# A nanobody on the helical face of FliT

The binder covers a helical surface of the bacterial flagellar protein FliT. One helix offers serine, threonines and an aspartate, and its neighbour offers an acidic stretch around a glutamine. Leucine and isoleucine side chains lie among these polar groups.

The target sequence: MIGLLASLLDTYATIDTITETLIDALEQNRFELVDDLVDQRADLIELAGVSLKSLGDVSPEPLPNEVSDALTHLISRDQRLRALIVSAVQANDNQLAQVRGSRARLGSYQVHNPDVPELVDRRG

The starting nanobody, 119 residues long: QVQLQESGGGLVQSGGSLRLSCAASRNLFLALFMGWYRQAPGNQRELVASITSGGSTQYVDSVKGRFTISRDIAENTVYLQMNSLNPEDTAVYYCKGLFKDTRTLKSYWGKGTQVTVSS

Predicted starting complex, target first:
Amino acid sequence: MIGLLASLLDTYATIDTITETLIDALEQNRFELVDDLVDQRADLIELAGVSLKSLGDVSPEPLPNEVSDALTHLISRDQRLRALIVSAVQANDNQLAQVRGSRARLGSYQVHNPDVPELVDRRG
Amino acid sequence: QVQLQESGGGLVQSGGSLRLSCAASRNLFLALFMGWYRQAPGNQRELVASITSGGSTQYVDSVKGRFTISRDIAENTVYLQMNSLNPEDTAVYYCKGLFKDTRTLKSYWGKGTQVTVSS
């Protein structure tokens, strides 16, 4: 029980450190590590779920205050991270769309795929 | 650049034990996370056990109670004690570390060590 609680809390702290690193990188427009850290974060979140289940098996509801506080903190930081990722994707999409407009199509959208056959059809 | 070197793999009979070691070229207190992954032929690499900078350990259900991850900060080495091995544990085992670097994190993989459990 005490070992499971401490282990879970430490795992949450580890997830939070990765989350903080991601937030800092995104706020500074540094994207090169994002995929790797998102993958690592996902692995740890999955393992934390296993530990949370084990804690529930040994110490049924309610959750200890320390766990509830840590989860509340993680959820808040997760929401911030998600917002930053959405913003970064939108900003990159805008830049990509601008580059595509100036480069590939020059008056009509290229076939391929999402190279916007719909934009061509807007005439009809 | 961090180097991770695994050792201790080999052939063992079902029910037997092996101890894997992962020597790191960088101080382990800079490792936010150290983990053991395994990959059987034709399968995805899966996380098996992890240890955080705080010393906390986590395991997947299939090895819980049989495997123990530990570390020796002084020797810069992470261990995986594998007991009650069965043929389903046969895989290449990889060490992975996530190290703090100034304002970011960097991950590194070892080259892997083969564990083969015979019936």

All structures and outcomes here are computed, and no affinity has been measured. Numbering runs sequentially along each chain, without an antibody numbering scheme. Each step swaps one or two nanobody residues and is compared with the baseline, the best design up to that point.

At the start, the nanobody's CDR1 lies against FliT Thr14, Thr17, Gln40 and Leu44. CDR2 hydrogen-bonds around FliT Ser7 and Asp10, while CDR3 reaches FliT Ile18, Thr21, Asp36 and Gln40. The framework also takes part, notably through a hydrogen bond from its Tyr37 to FliT Asp43.

## The Ile18 region and the CDR3 loop

Step 1 pairs Leu32→His in CDR1 with Ser56→Arg in CDR2, and predicted affinity decreases sharply. In the baseline, Leu32 rests on FliT Thr14 and Thr17, and Ser56 sits against FliT Ser7 and Asp10, hydrogen-bonding to the latter. The variant has no reliable pose to inspect. Arginine might seem a natural partner for an aspartate, but it may be too bulky here, and histidine brings polarity to a nonpolar contact. Either swap could be responsible.

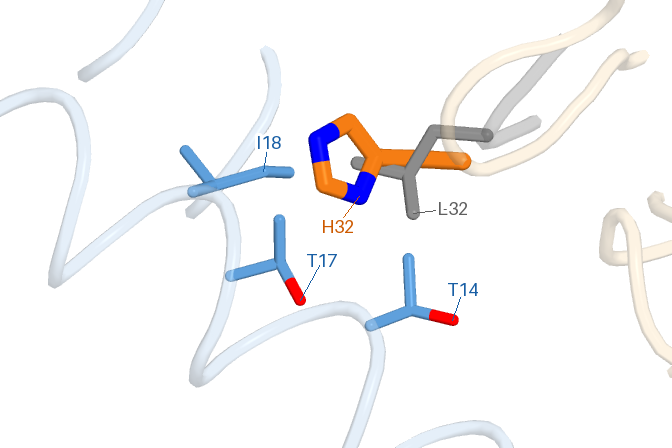
Leu32→His beside FliT Thr14, Thr17 and Ile18, with the variant laid onto the earlier design's pose; in the close-ups the old side chain is gray, the new one orange and the target's residues blue. Dashes in these pictures mark polar contacts in a single prediction; a bond that most other predictions lack is treated as absent in the text.

Step 2, Leu105→His in CDR3, is strongly disfavored by the calculation. The leucine packs against FliT Ile18 and Thr21, whereas the histidine variant cannot be placed with confidence. A flat, polar ring is probably a poor substitute for an aliphatic side chain on this patch.

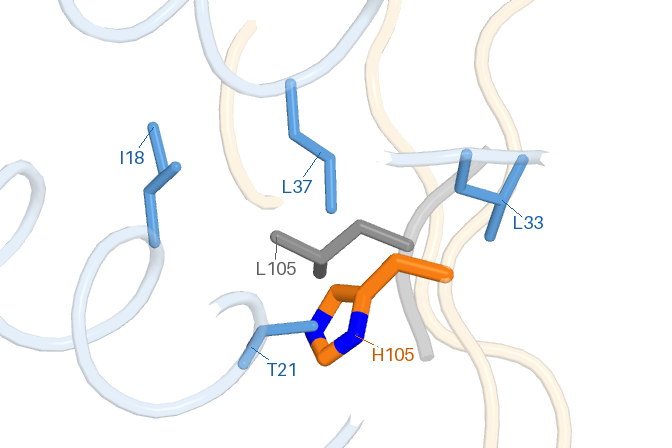
Leu105→His with FliT Ile18, Thr21, Leu33 and Leu37.

In step 3, Arg103→Gly in CDR3 is expected to help. The arginine lies close to FliT Arg30, putting like charges together, and the glycine makes no lasting contact with the target. The likely benefit is relief of that repulsion, though added loop flexibility could contribute. Gly103 enters the baseline.

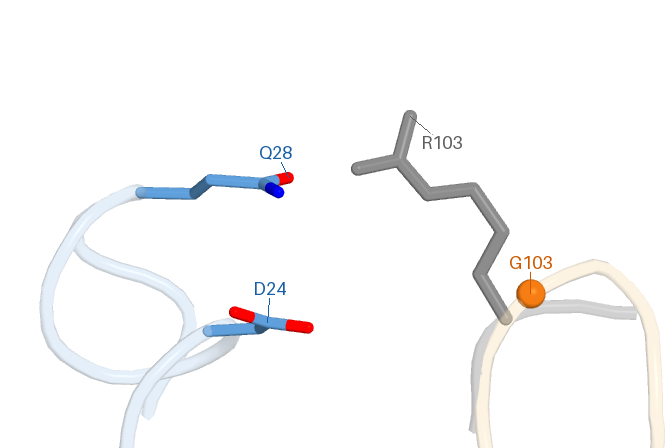
Arg103→Gly with FliT Asp24 and Gln28.

Step 4 makes the swap Leu32→Arg, and predicted affinity decreases. The leucine's packing on FliT Thr14 and Thr17 gives way to a model with no trustworthy pose. Threonines are polar, but their methyl groups offer a nonpolar surface, which plausibly suits leucine better than either arginine or the earlier histidine. Leu32 stays.

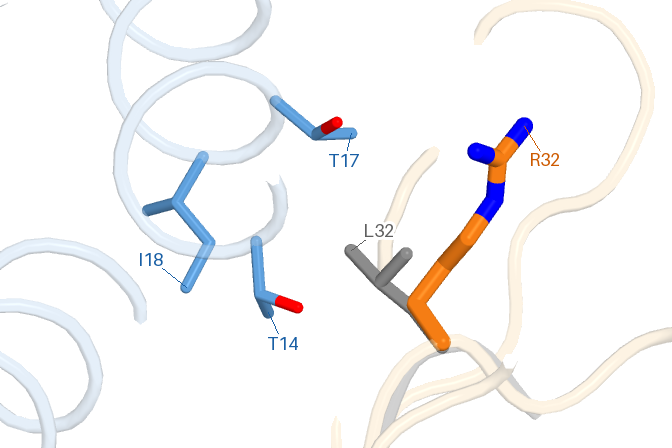
Leu32→Arg with FliT Thr14, Thr17 and Ile18.

## Around Asp10 and Asp36

Step 5 combines Ser56→Thr with Lys96→Glu at the base of CDR3, and the pair is expected to hurt badly. In the baseline, Lys96 forms a salt bridge with FliT Asp36, and it both touches and hydrogen-bonds to FliT Gln40. The variant's placement is uncertain. Glutamate would face an acidic surface, making repulsion a reasonable suspect, but threonine's extra methyl group could also crowd FliT Ser7 and Asp10.

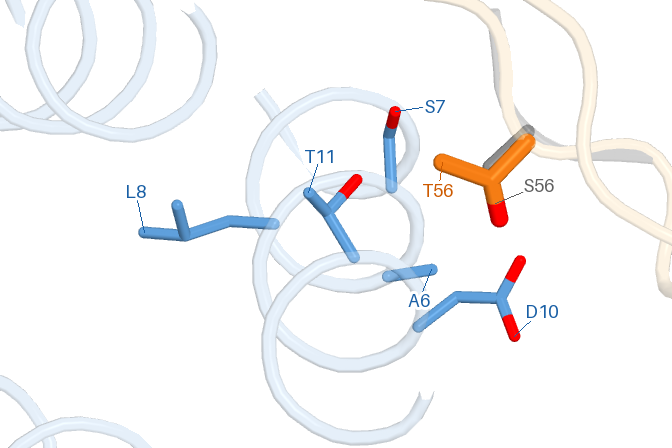
Ser56→Thr with FliT Ala6, Ser7, Leu8, Asp10 and Thr11, the variant laid onto the earlier design's pose.

Step 6 changes the same positions with Ser56→Gly and Lys96→Arg, and predicted affinity increases. Gly56 gives up the serine's packing and hydrogen-bonds to FliT Asp10 through its backbone, as nearby Gly54 now does too. Arg96 extends the salt bridging from FliT Asp36 to Asp39 and still lies against Gln40. Elsewhere, nanobody Ser107 gains a hydrogen bond to FliT Gln40, and nanobody Gln58 gains packing on FliT Thr11 while losing a bond to Ser7. Glycine may let the loop settle closer, and arginine's broad charged end can span neighbouring carboxylates. This step alone cannot divide the credit, and both swaps are carried forward.

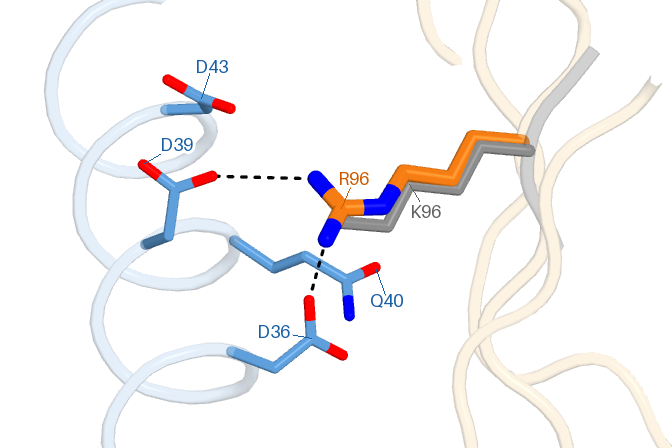
Lys96→Arg with FliT Asp36, Asp39, Gln40 and Asp43.

With step 7, Ser107→Asp in CDR3, predicted affinity decreases steeply. The serine hydrogen-bonds to FliT Asp36 and Gln40, and the aspartate variant finds no dependable pose. The swap replaces a hydroxyl that can donate a hydrogen bond with a negative charge, probably an unwelcome neighbour for FliT Asp36.

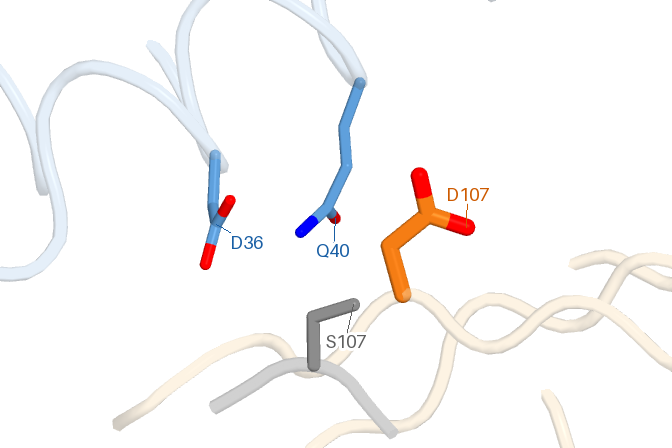
Ser107→Asp with FliT Asp36 and Gln40.

## Gln40 and the flanking contacts

Step 8 brings Phe33→Trp in CDR1 and Thr102→Gly in CDR3, a combination favored by the calculation. Tryptophan keeps the phenylalanine's packing on FliT Gln40 and Leu44, reaches across to Thr14 and adds a hydrogen bond to Gln40, as its ring NH allows. Position 102 has no persistent target contact before or after. Nanobody Thr52 and Leu105 lose their packing on FliT Thr14 and Ile18, respectively. The contacts point toward tryptophan, but glycine may affect the loop's shape, and neither is tested alone. Both join the baseline.

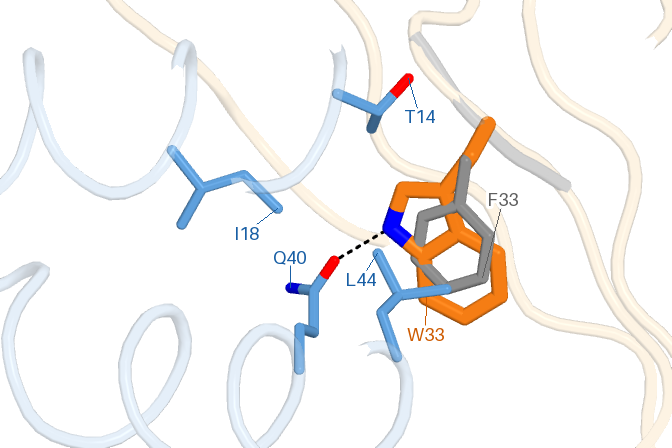
Phe33→Trp with FliT Thr14, Ile18, Gln40 and Leu44.

Step 9, Tyr59→Ile in CDR2 together with Arg96→Thr, is expected to hurt. Position 59 only grazes FliT Leu47 and Val50 with either side chain. Arg96, which in this baseline bridges FliT Asp36 and Asp43, becomes a short, neutral residue left with a hydrogen bond to Gln40. Nanobody Trp33 loses its own bond to that glutamine. The missing salt bridges are the likelier cause, although an effect of Ile59 cannot be excluded.

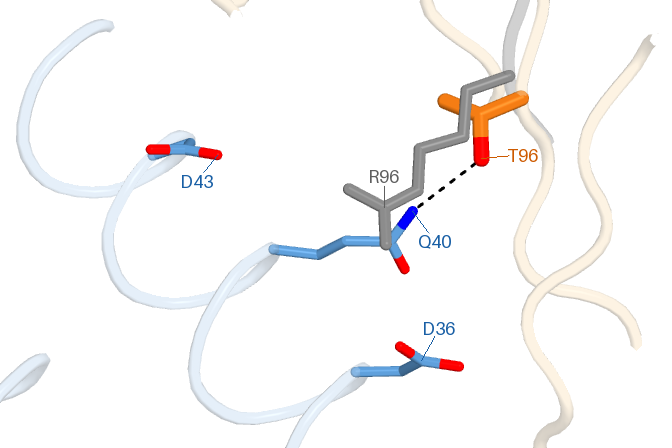
Arg96→Thr with FliT Asp36, Gln40 and Asp43.

Step 10 is Gly56→Asn, which the calculation heavily disfavors. Asparagine hydrogen-bonds to FliT Asp10 and packs against Ala6, Ser7 and Asp10, so the site itself looks well supplied, and nanobody Arg96 and Leu105 also gain contacts. However, nanobody Gln58 loses its bond to the FliT Ser7 backbone, Trp33 loses its bond to FliT Gln40, and framework Leu47 leaves FliT Asp43. A side chain at 56 may wedge the binder into a poorer fit, despite the added local contacts.

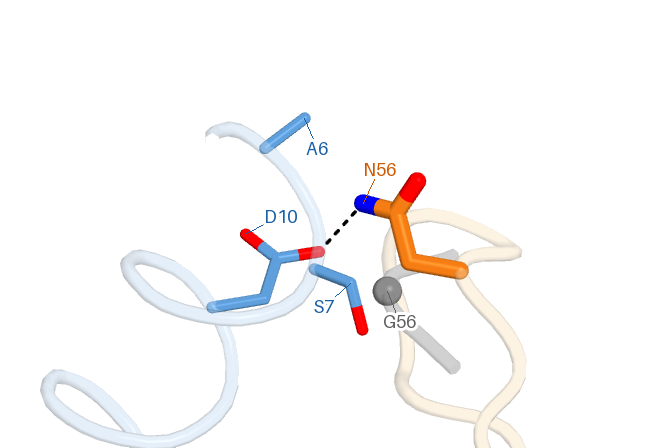
Gly56→Asn with FliT Ala6, Ser7 and Asp10.

In step 11, Arg96→Lys restores the original residue, and predicted affinity decreases. Lysine keeps the salt bridge to FliT Asp36 and hydrogen-bonds to Gln40, but does not bridge Asp43. Nanobody Trp33 and Ser107 both lose their bonds to FliT Gln40, and Leu98 slips off FliT Leu37, although Leu105 regains FliT Ile18. Since the charge is unchanged, arginine's reach and hydrogen-bonding geometry appear to matter.

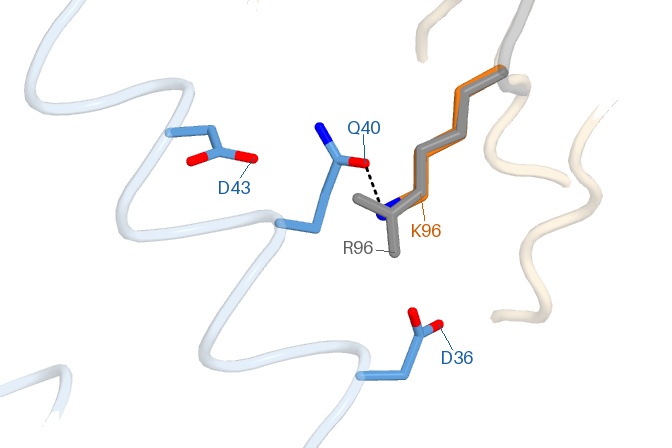
Arg96→Lys with FliT Asp36, Gln40 and Asp43.

Step 12, Leu98→Phe in CDR3, is disfavored. Leucine touches FliT Ile18, Leu37 and Gln40, while the larger phenylalanine keeps only Leu37. Nanobody Leu105 loses FliT Thr21 and Ser107 loses its bond to FliT Gln40, though Thr52 recovers its contact with FliT Thr14. The rigid ring seems to fit poorly and disturb its neighbours.

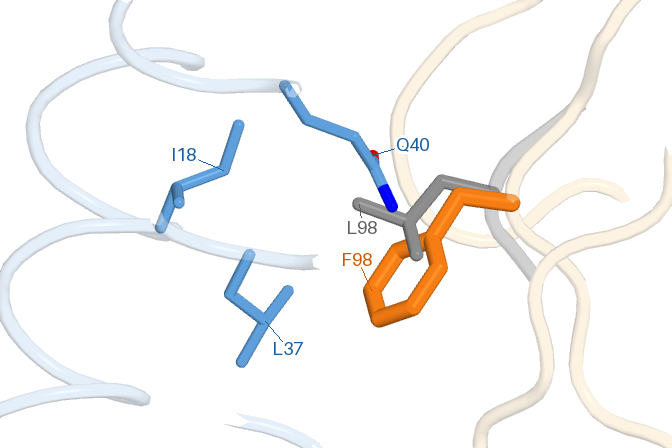
Leu98→Phe with FliT Ile18, Leu37 and Gln40.

## CDR2 and the base of CDR3

Step 13 introduces Gln58→Phe and Tyr59→Gly in CDR2, and predicted affinity decreases greatly. Gln58 ties FliT's helices together, hydrogen-bonding to the Ser7 backbone, Thr11 and Ser51. Phenylalanine packs on FliT Leu47 and Val50 but makes none of those bonds, and Gly59 loses the tyrosine's light touch. CDR3 picks up some packing, while nanobody Trp33 loses FliT Thr14 and its Gln40 bond, and framework Leu47 loses FliT Asp43. The broken polar network is a plausible cause, but removing the tyrosine could also loosen the nanobody's own structure.

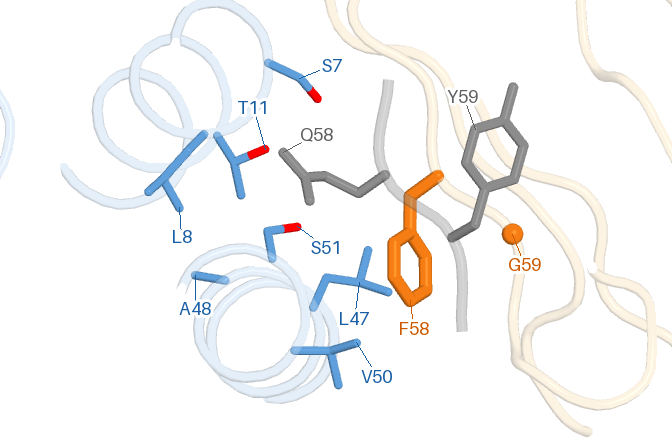
Gln58→Phe and Tyr59→Gly with FliT Ser7, Leu8, Thr11, Leu47, Ala48, Val50 and Ser51.

Step 14 makes Gly56→Ser and Arg96→Lys together, and this is expected to hurt severely. Serine again packs on FliT Ser7 and Asp10 and bonds to Asp10. Lysine again misses FliT Asp43, and nanobody Trp33 and Ser107 lose their bonds to FliT Gln40. The drop is larger than for lysine alone on the same baseline in step 11, which implicates serine too. As with asparagine, even a side chain that can hydrogen-bond seems less suitable here than glycine.

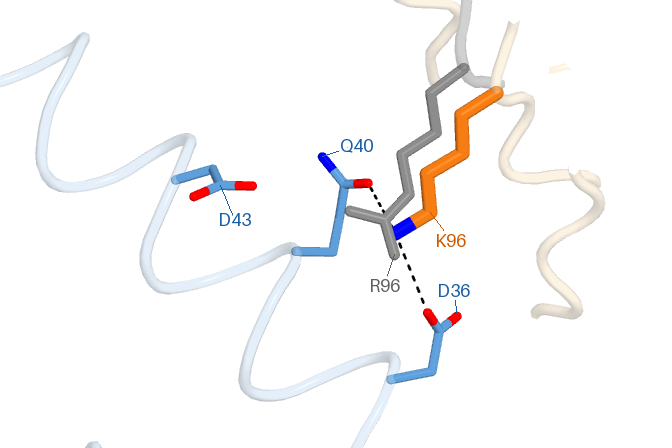
Arg96→Lys with FliT Asp36, Gln40 and Asp43.

Step 15, Leu98→Ser, is favored by the calculation. Serine trades the leucine's packing on FliT Ile18, Leu37 and Gln40 for a hydrogen bond to Gln40, while nanobody Ser107 loses its bond to that residue. Nanobody Leu32 and Leu105 now both reach FliT Ile18, and Thr52 packs on FliT Thr14. Read alongside the phenylalanine result, this suggests a crowded position where a small polar residue leaves room for its neighbours to close in. Ser98 is kept.

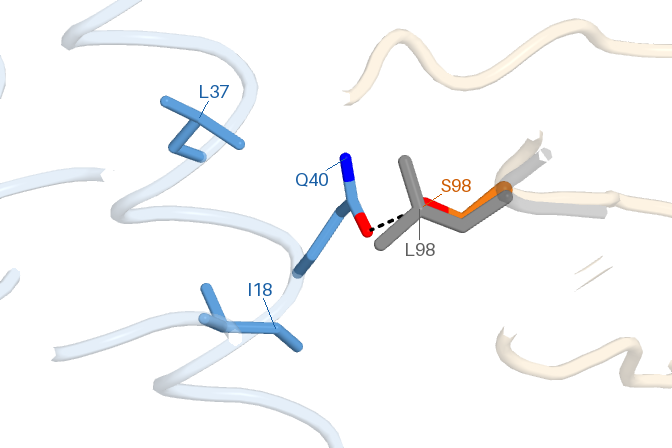
Leu98→Ser with FliT Ile18, Leu37 and Gln40.

In step 16, Thr52→Arg in CDR2, predicted affinity decreases. Threonine hydrogen-bonds to FliT Asp10 and rests on Thr14. Arginine lies along FliT Asp10, Thr11 and Thr14 and bonds to Ser7 and Thr11, yet forms no salt bridge with Asp10. Nanobody Gln58 loses its bond to the FliT Ser7 backbone, and framework Asp61 leaves FliT Val50. The long side chain probably disrupts better interactions than it supplies, and Thr52 remains.

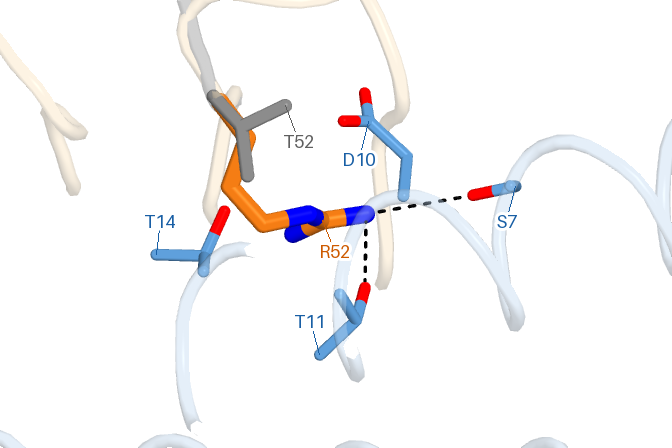
Thr52→Arg with FliT Ser7, Asp10, Thr11 and Thr14.

## The assembled interface

The best design is the one from step 15, carrying Phe33→Trp, Ser56→Gly, Lys96→Arg, Leu98→Ser, Thr102→Gly and Arg103→Gly. Its predicted affinity is far above that of the starting nanobody, and its interface is modelled with confidence.

The final sequence: QVQLQESGGGLVQSGGSLRLSCAASRNLFLALWMGWYRQAPGNQRELVASITSGGGTQYVDSVKGRFTISRDIAENTVYLQMNSLNPEDTAVYYCRGSFKDGGTLKSYWGKGTQVTVSS

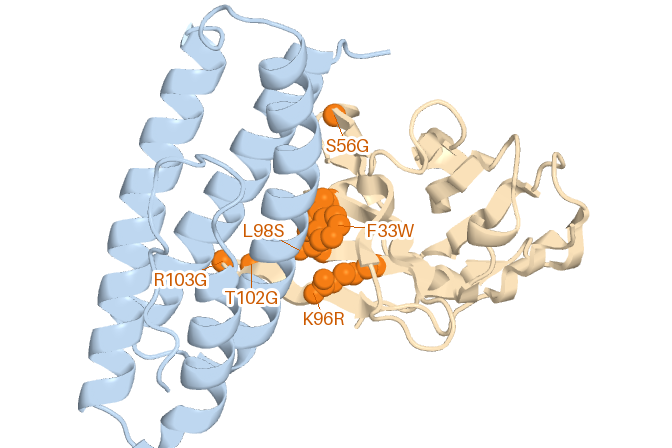
The whole final complex, with FliT in pale blue, the nanobody in pale orange and the side chains that differ from the start as orange spheres.

## What FliT wants from a binder

At FliT's acidic stretch, the predictions favor arginine at nanobody position 96, which in the final model bridges Asp36, Asp39 and Asp43. Neutral partners surround it: Ser107 bonds to FliT Asp36, the untested framework Tyr37 to FliT Asp43, and Ser98 and Trp33 to FliT Gln40. Trp33 also spans FliT Thr14 and Leu44, though its benefit is seen only together with Gly102.

Over FliT Thr14, Thr17, Ile18 and Thr21, the predictions favor leucines at nanobody positions 32 and 105. Near FliT Ser7 and Asp10, they favor a compact CDR2, with glycine at 56 and threonine at 52. Gln58 looks worth keeping for its bonds to both helices, although it is never changed alone.

The predictions argue against acidic side chains facing FliT Asp36, a positive charge near FliT Arg30, polar or charged replacements for those two leucines, and added bulk at nanobody positions 52, 56 and 98. On this surface, a smaller residue that lets its neighbours settle can be favored over a larger one that touches more of the target.